Interviewer: A lone glycine sits among the bulkier helical residues of this site, on a Clostridium protein labelled "No significant y".

The target sequence: MEDKQLKINRDNMELSYQIEKLKSKLNLSADIAKAIDEELLKLNLHENENLDDIAEKIMTVRDGLRDLADFMRENK

The starting minibinder: QSPLVVKTLKEALRELKINREIFREIAKMPNFEEKVKKRLEEVEAELKKAEEEGASKREIRRLKRRVEFLSYGSPAAIEKKFREIIEEVERRL

Computed backbone of the complex, before any changes:
Amino acid sequence: MEDKQLKINRDNMELSYQIEKLKSKLNLSADIAKAIDEELLKLNLHENENLDDIAEKIMTVRDGLRDLADFMRENK
Amino acid sequence: QSPLVVKTLKEALRELKINREIFREIAKMPNFEEKVKKRLEEVEAELKKAEEEGASKREIRRLKRRVEFLSYGSPAAIEKKFREIIEEVERRL
Repeated sequence: MEDKQLKINRDNMELSYQIEKLKSKLNLSADIAKAIDEELLKLNLHENENLDDIAEKIMTVRDGLRDLADFMRENK
Repeated sequence: QSPLVVKTLKEALRELKINREIFREIAKMPNFEEKVKKRLEEVEAELKKAEEEGASKREIRRLKRRVEFLSYGSPAAIEKKFREIIEEVERRL
């Protein structure tokens, strides 16, 4: 019988639920992150602190995590 | 530091800590490293196609950030990257 397939389907449903729960938290932070990206890029134009490198690092982990979370939800 | 920069960095720090928590939950899921590797291969192909088609510099940069993140590969390496960035933001405050 195909208890293996039923278990796989249940595990996929649980993973999807966990990812949607985490995605809700990620979406809440998205508006903050978008404003941060725009302000950091503008503030790093010239003469103040060199914030380009830290802004890029922040965007890298943010964008990377969101991409990975979406991928895992869609490809259980 | 200007007050605007300080405010922005404090908000970034809060977001980083939230995202680190989200990452820690995702990293517990089965086949995490295998899925990271599979996604890396897909994003590398997307970047190559985007470069060949002359996509905008902004789109290319966005895809390169995804490649870099996925290239860390393991939960330990990604956790270390979060820690390093958080510490760097704290030092600037």

What kind of evidence do we have?

Designer: Every structure and binding outcome here is computed, and none is measured.

Interviewer: What is your verdict on editing the binder with F23M+R39G+F82V?

Designer: Unfavourable; predicted binding goes down, so the start remains the current lead. Glycine in helix 2 gives up the salt bridge to target D67 and most contact with F71. Binder M23 meets target L65 and V82 keeps target V61, but the pose shifts, and no single edit can be blamed.

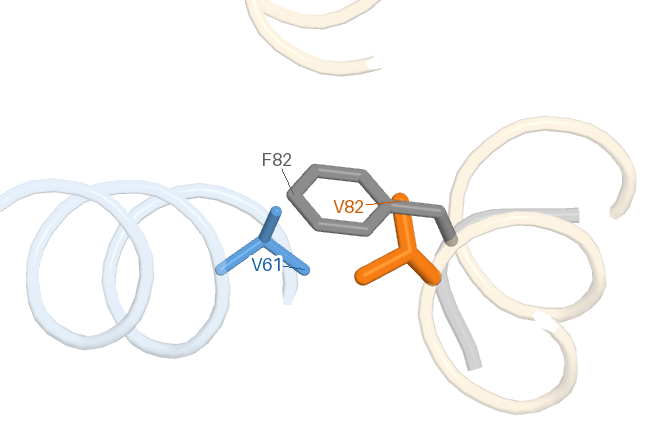
F82V beside target V61, with the old binder laid onto the new pose, the old side chain gray, the new orange and the target blue. These views use one predicted model apiece and draw its polar contacts as dashes; some don't hold up in repeat predictions, and the text doesn't count them.

Interviewer: How does R66E compare with the current lead?

Designer: It probably matches it, and is not kept. In helix 3, a salt bridge to target D67 becomes a close pairing of like charges, so that bridge seems dispensable.

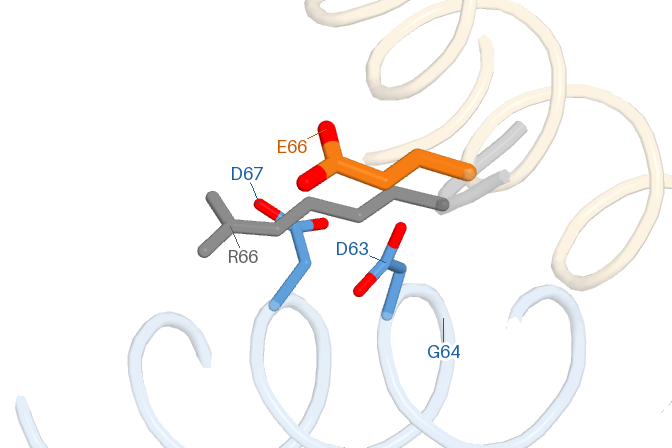
R66E with target D63, G64 and D67.

Interviewer: Suppose I18L is introduced. What happens?

Designer: Predicted binding improves, and this becomes the current lead. The isoleucine in helix 1 has no steady contact, whereas leucine lies against target K25, L28 and S29. Branching farther from the backbone may suit both the helix and the reach to this patch.

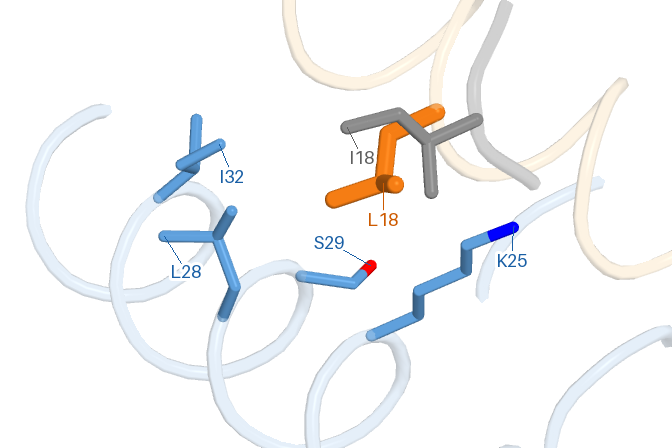
I18L with target K25, L28, S29 and I32.

Interviewer: Can R62F+R66W+E68G be regarded as beneficial?

Designer: No, it is predicted to be highly detrimental. Both new rings on helix 3 reach target D63, but the bridge to D67 goes, and glycine nearly lets go of target T60. Aromatics may suit this acidic patch poorly, and glycine may loosen the helix.

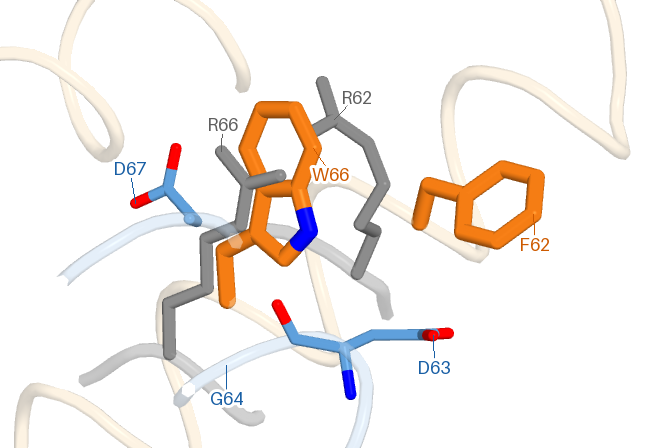
R66W and R62F with target D63, G64 and D67.

Interviewer: Should E15R+L18F+E68D count as a gain-of-binding variant?

Designer: No, it is expected to lose heavily. Binder E15 lies along target I32, A33 and I36 and pairs with R62; arginine loses that bridge and only skims the surface. Binder F18 and D68 also retain just faint contacts, so all three edits are suspects.

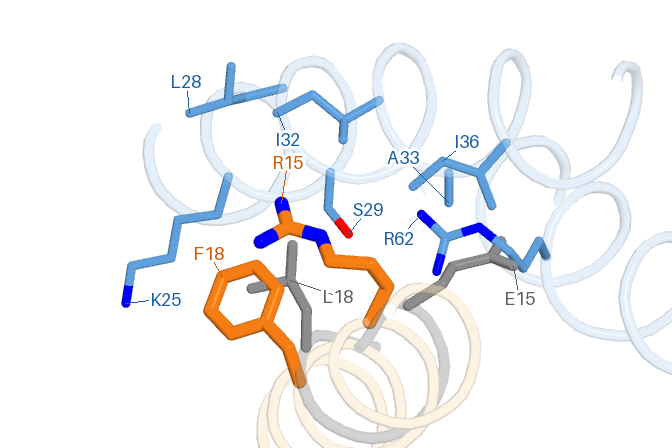
E15R and L18F with target K25, S29, A33 and R62.

Interviewer: And your verdict on I26V?

Designer: Unfavourable; computed binding drops. This helix 1 position keeps target L22 and A69 but trades M72 for L68. The shorter side chain may fill the hydrophobic patch less well, at least in this background.

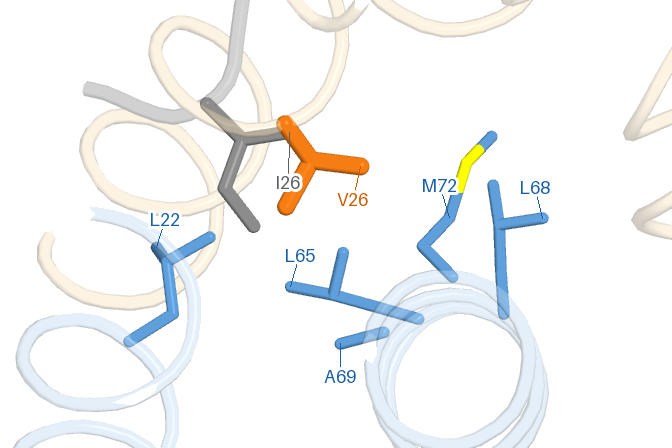
I26V with target L22, L68, A69 and M72.

Interviewer: Evaluate L4F+R39V+K81G against the current lead.

Designer: It probably underperforms by a wide margin. Binder L4 touches target E39, K42, L43 and E47, while phenylalanine finds no steady partner. Valine keeps target F71 but cannot pair with D67, and glycine might destabilise helix 4.

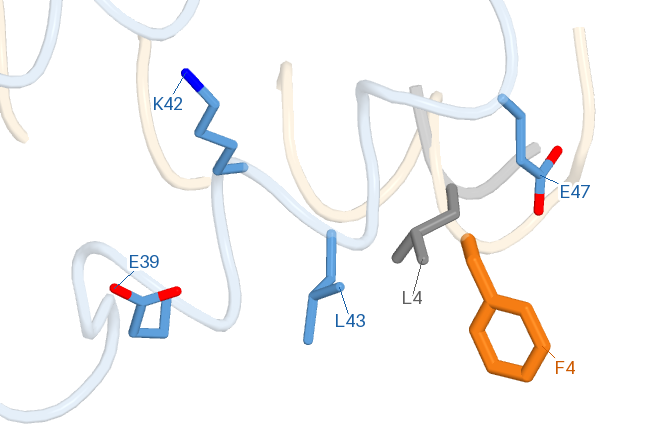
L4F with target E39, K42, L43 and E47.

Interviewer: What would happen with T8I+E11L+I85V?

Designer: Binding is predicted to improve, making this the current lead, with I18L retained. Binder I8 gives up a hydrogen bond to target E39 but still rests against E39, L40 and L43. Binder L11 covers target A35 as well as I36. In helix 4, V85 keeps target K57 and swaps V61 for I58. A greasier helix 1 face plausibly suits its nonpolar neighbours, though no edit is isolated.

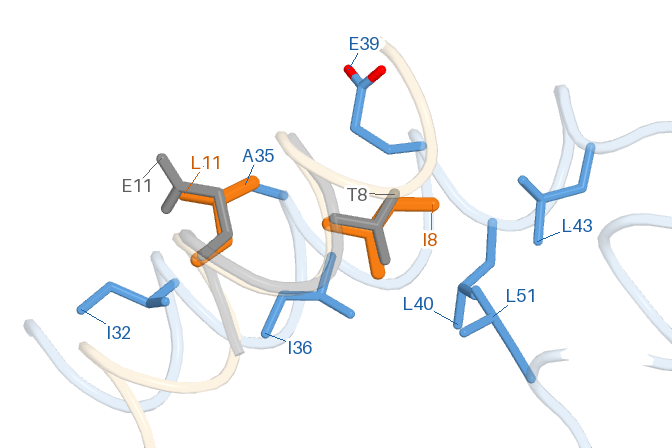
T8I and E11L with target A35, I36, E39, L40 and L43.

Interviewer: Is E15K+E68R+V85A beneficial?

Designer: No, the modelled effect is strongly detrimental. Lysine puts a positive charge beside target R62, replacing a salt bridge with likely repulsion. Alanine largely withdraws from target K57 and I58. Binder R68 gains a hydrogen bond to target T60, apparently too little to compensate.

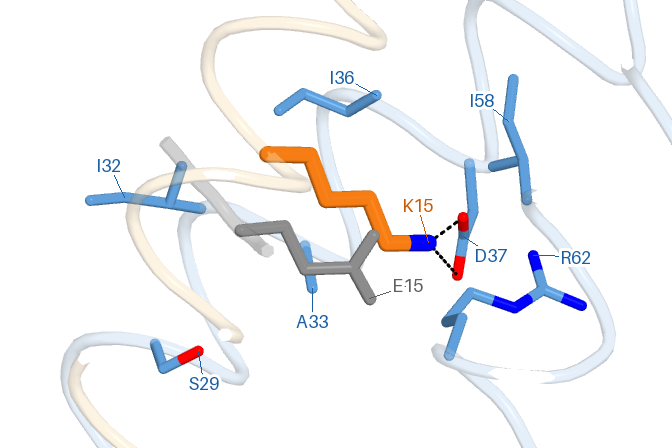
E15K with target A33, I36 and R62.

Interviewer: Does E15L+E21T+R92E gain binding?

Designer: No, predicted binding falls sharply. The edits remove salt bridges to target R62, K25 and D53, respectively. Leucine preserves the nonpolar contacts of binder position 15, which suggests that packing there cannot make up for the combined loss of charge pairs.

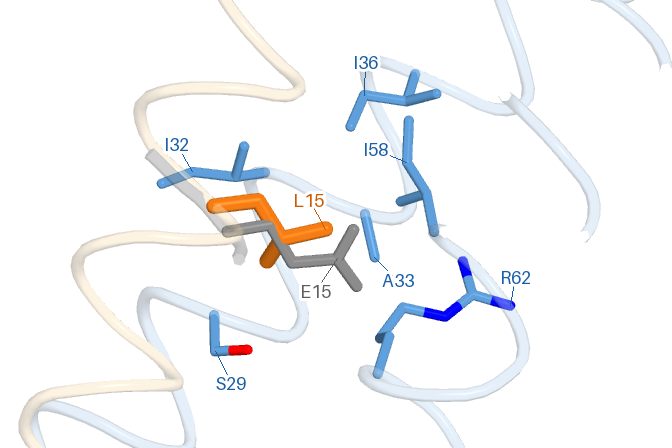
E15L with target S29, I32, A33, I36 and R62.

Interviewer: How do you judge N19H+K35N+F69H?

Designer: Very unfavourable; expected binding goes far down. In the current lead, N19 hydrogen-bonds to target S29, K35 touches target M72, and F69 covers target V61, L65 and the lone glycine, G64. The variant cannot be placed reliably, so there are no new contacts to explain the result.

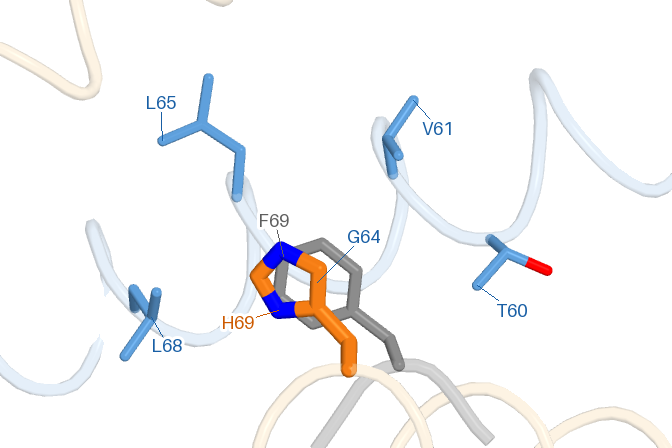
F69H with target V61, G64 and L65.

Interviewer: How does L4V+V36D+R61Q measure up?

Designer: It probably matches the current lead, which stays. Valine keeps only target L43, aspartate eases off target L68, and glutamine adds a hydrogen bond to target E56. These positions may be tolerant, or the effects may cancel.

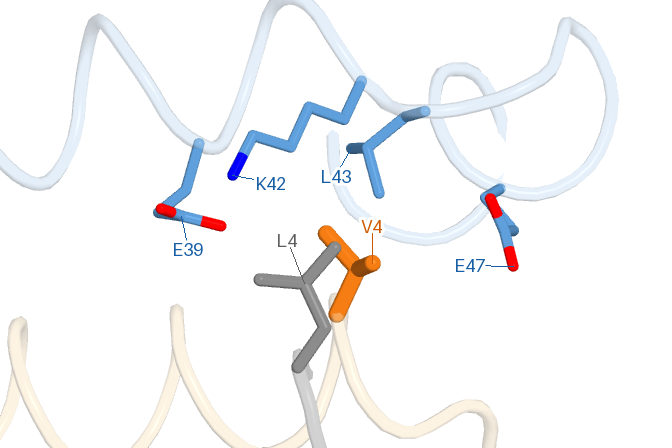
L4V with target E39, K42, L43 and E47.

Interviewer: Suppose the binder carries Q1N?

Designer: Probably little change at all, and it is not kept. Either amide at this loop end only grazes target N50.

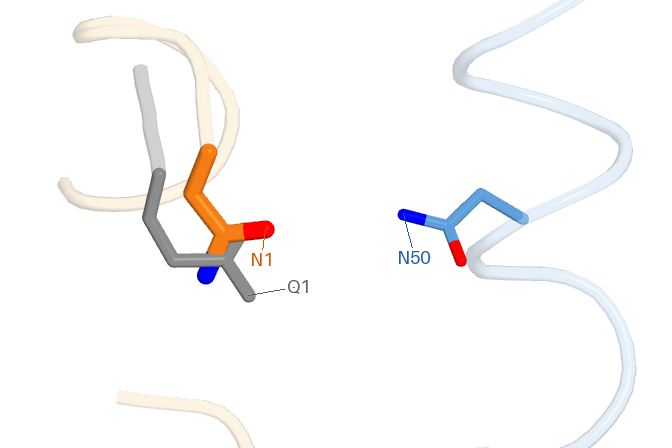
Q1N with target N50.

Interviewer: Does L4H+I26V+R65M benefit engagement?

Designer: No, it is predicted to be inconsequential, so the current lead stands. Histidine hydrogen-bonds to target E39, while methionine keeps target M59 and T60 but loses the bridges to E56 and D63. Binder V26 makes only light contacts. Its earlier cost may be offset here, or may depend on the background.

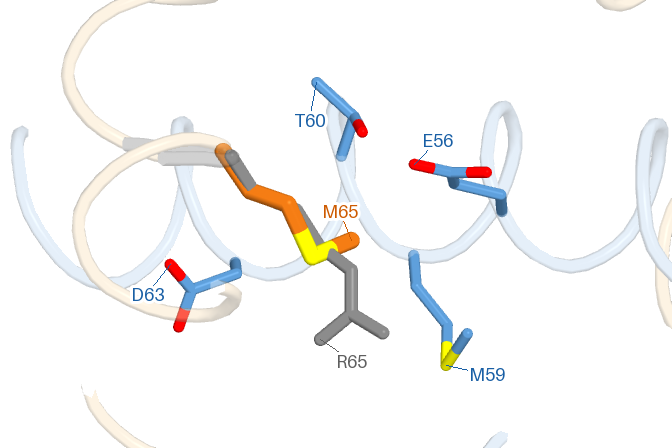
R65M with target E56, M59, T60 and D63.

Interviewer: Is L4H+E15R+F69L a gain-of-binding variant?

Designer: No, it shows a large computed loss. Histidine again bonds to target E39. Arginine hydrogen-bonds to target S29 but sits near the like-charged R62, and leucine lacks the ring's contact with target L65. Since L4H also appears in a neutral variant, the other two edits are likelier causes.

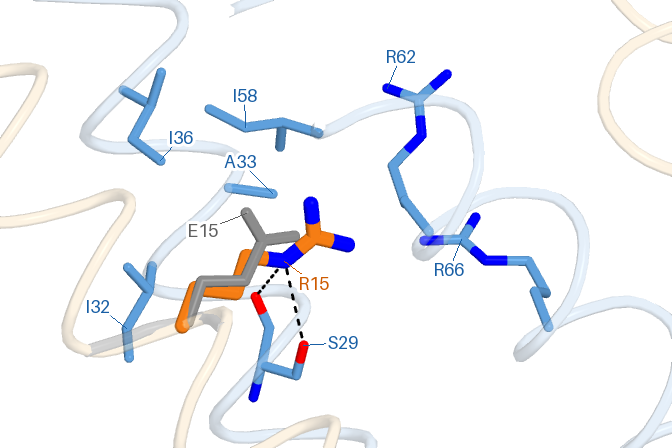
E15R with target S29, I32, A33 and R62.

Interviewer: What verdict does I22V+M29E+F69K get?

Designer: Unfavourable; modelled binding drops steeply. Valine keeps the same partners, but the loop glutamate nearly loses target M72. Lysine retains target G64 without V61 or L65. Charged side chains probably fit these nonpolar patches poorly.

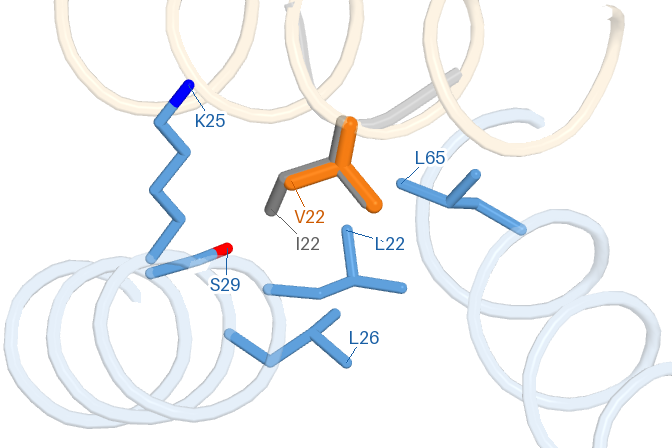
I22V with target L22, K25, L26 and L65.

Interviewer: Which design comes out best overall?

Designer: The one carrying T8I+E11L+I18L+I85V, predicted to bind far better than the start, with a confidently modelled interface.

Its sequence: QSPLVVKILKLALRELKLNREIFREIAKMPNFEEKVKKRLEEVEAELKKAEEEGASKREIRRLKRRVEFLSYGSPAAIEKKFREVIEEVERRL

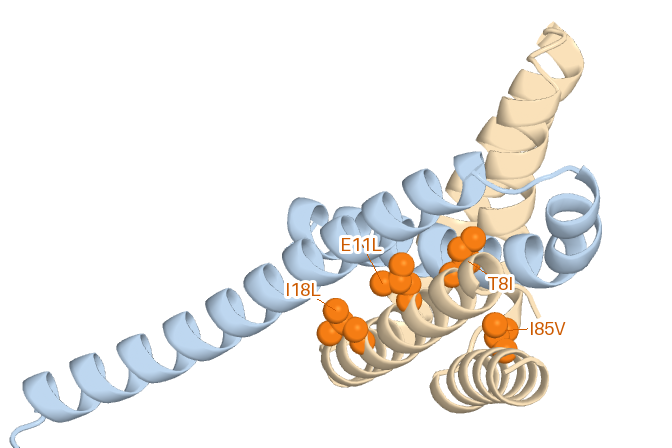
The whole final complex, with the target pale blue, the binder pale orange and side chains that differ from the start as orange spheres.

Interviewer: What does this target want from a binder?

Designer: The predictions favour a nonpolar face on helix 1: leucine at 18, isoleucine rather than valine at 26, and I8 with L11, which are supported only together with V85 in helix 4. They also favour binder E15 opposite target R62, and binder F69 over target G64, where the missing side chain presumably leaves room for a ring. Every variant replacing E15 or F69 fares far worse, and both that remove binder R39, the partner of target D67, also decline, although each carries other edits.

Binder positions 1 and 66 tolerate the single edits tried. The predictions argue against positive charge at binder position 15, polar or charged residues at 69, and new glycines within the helices.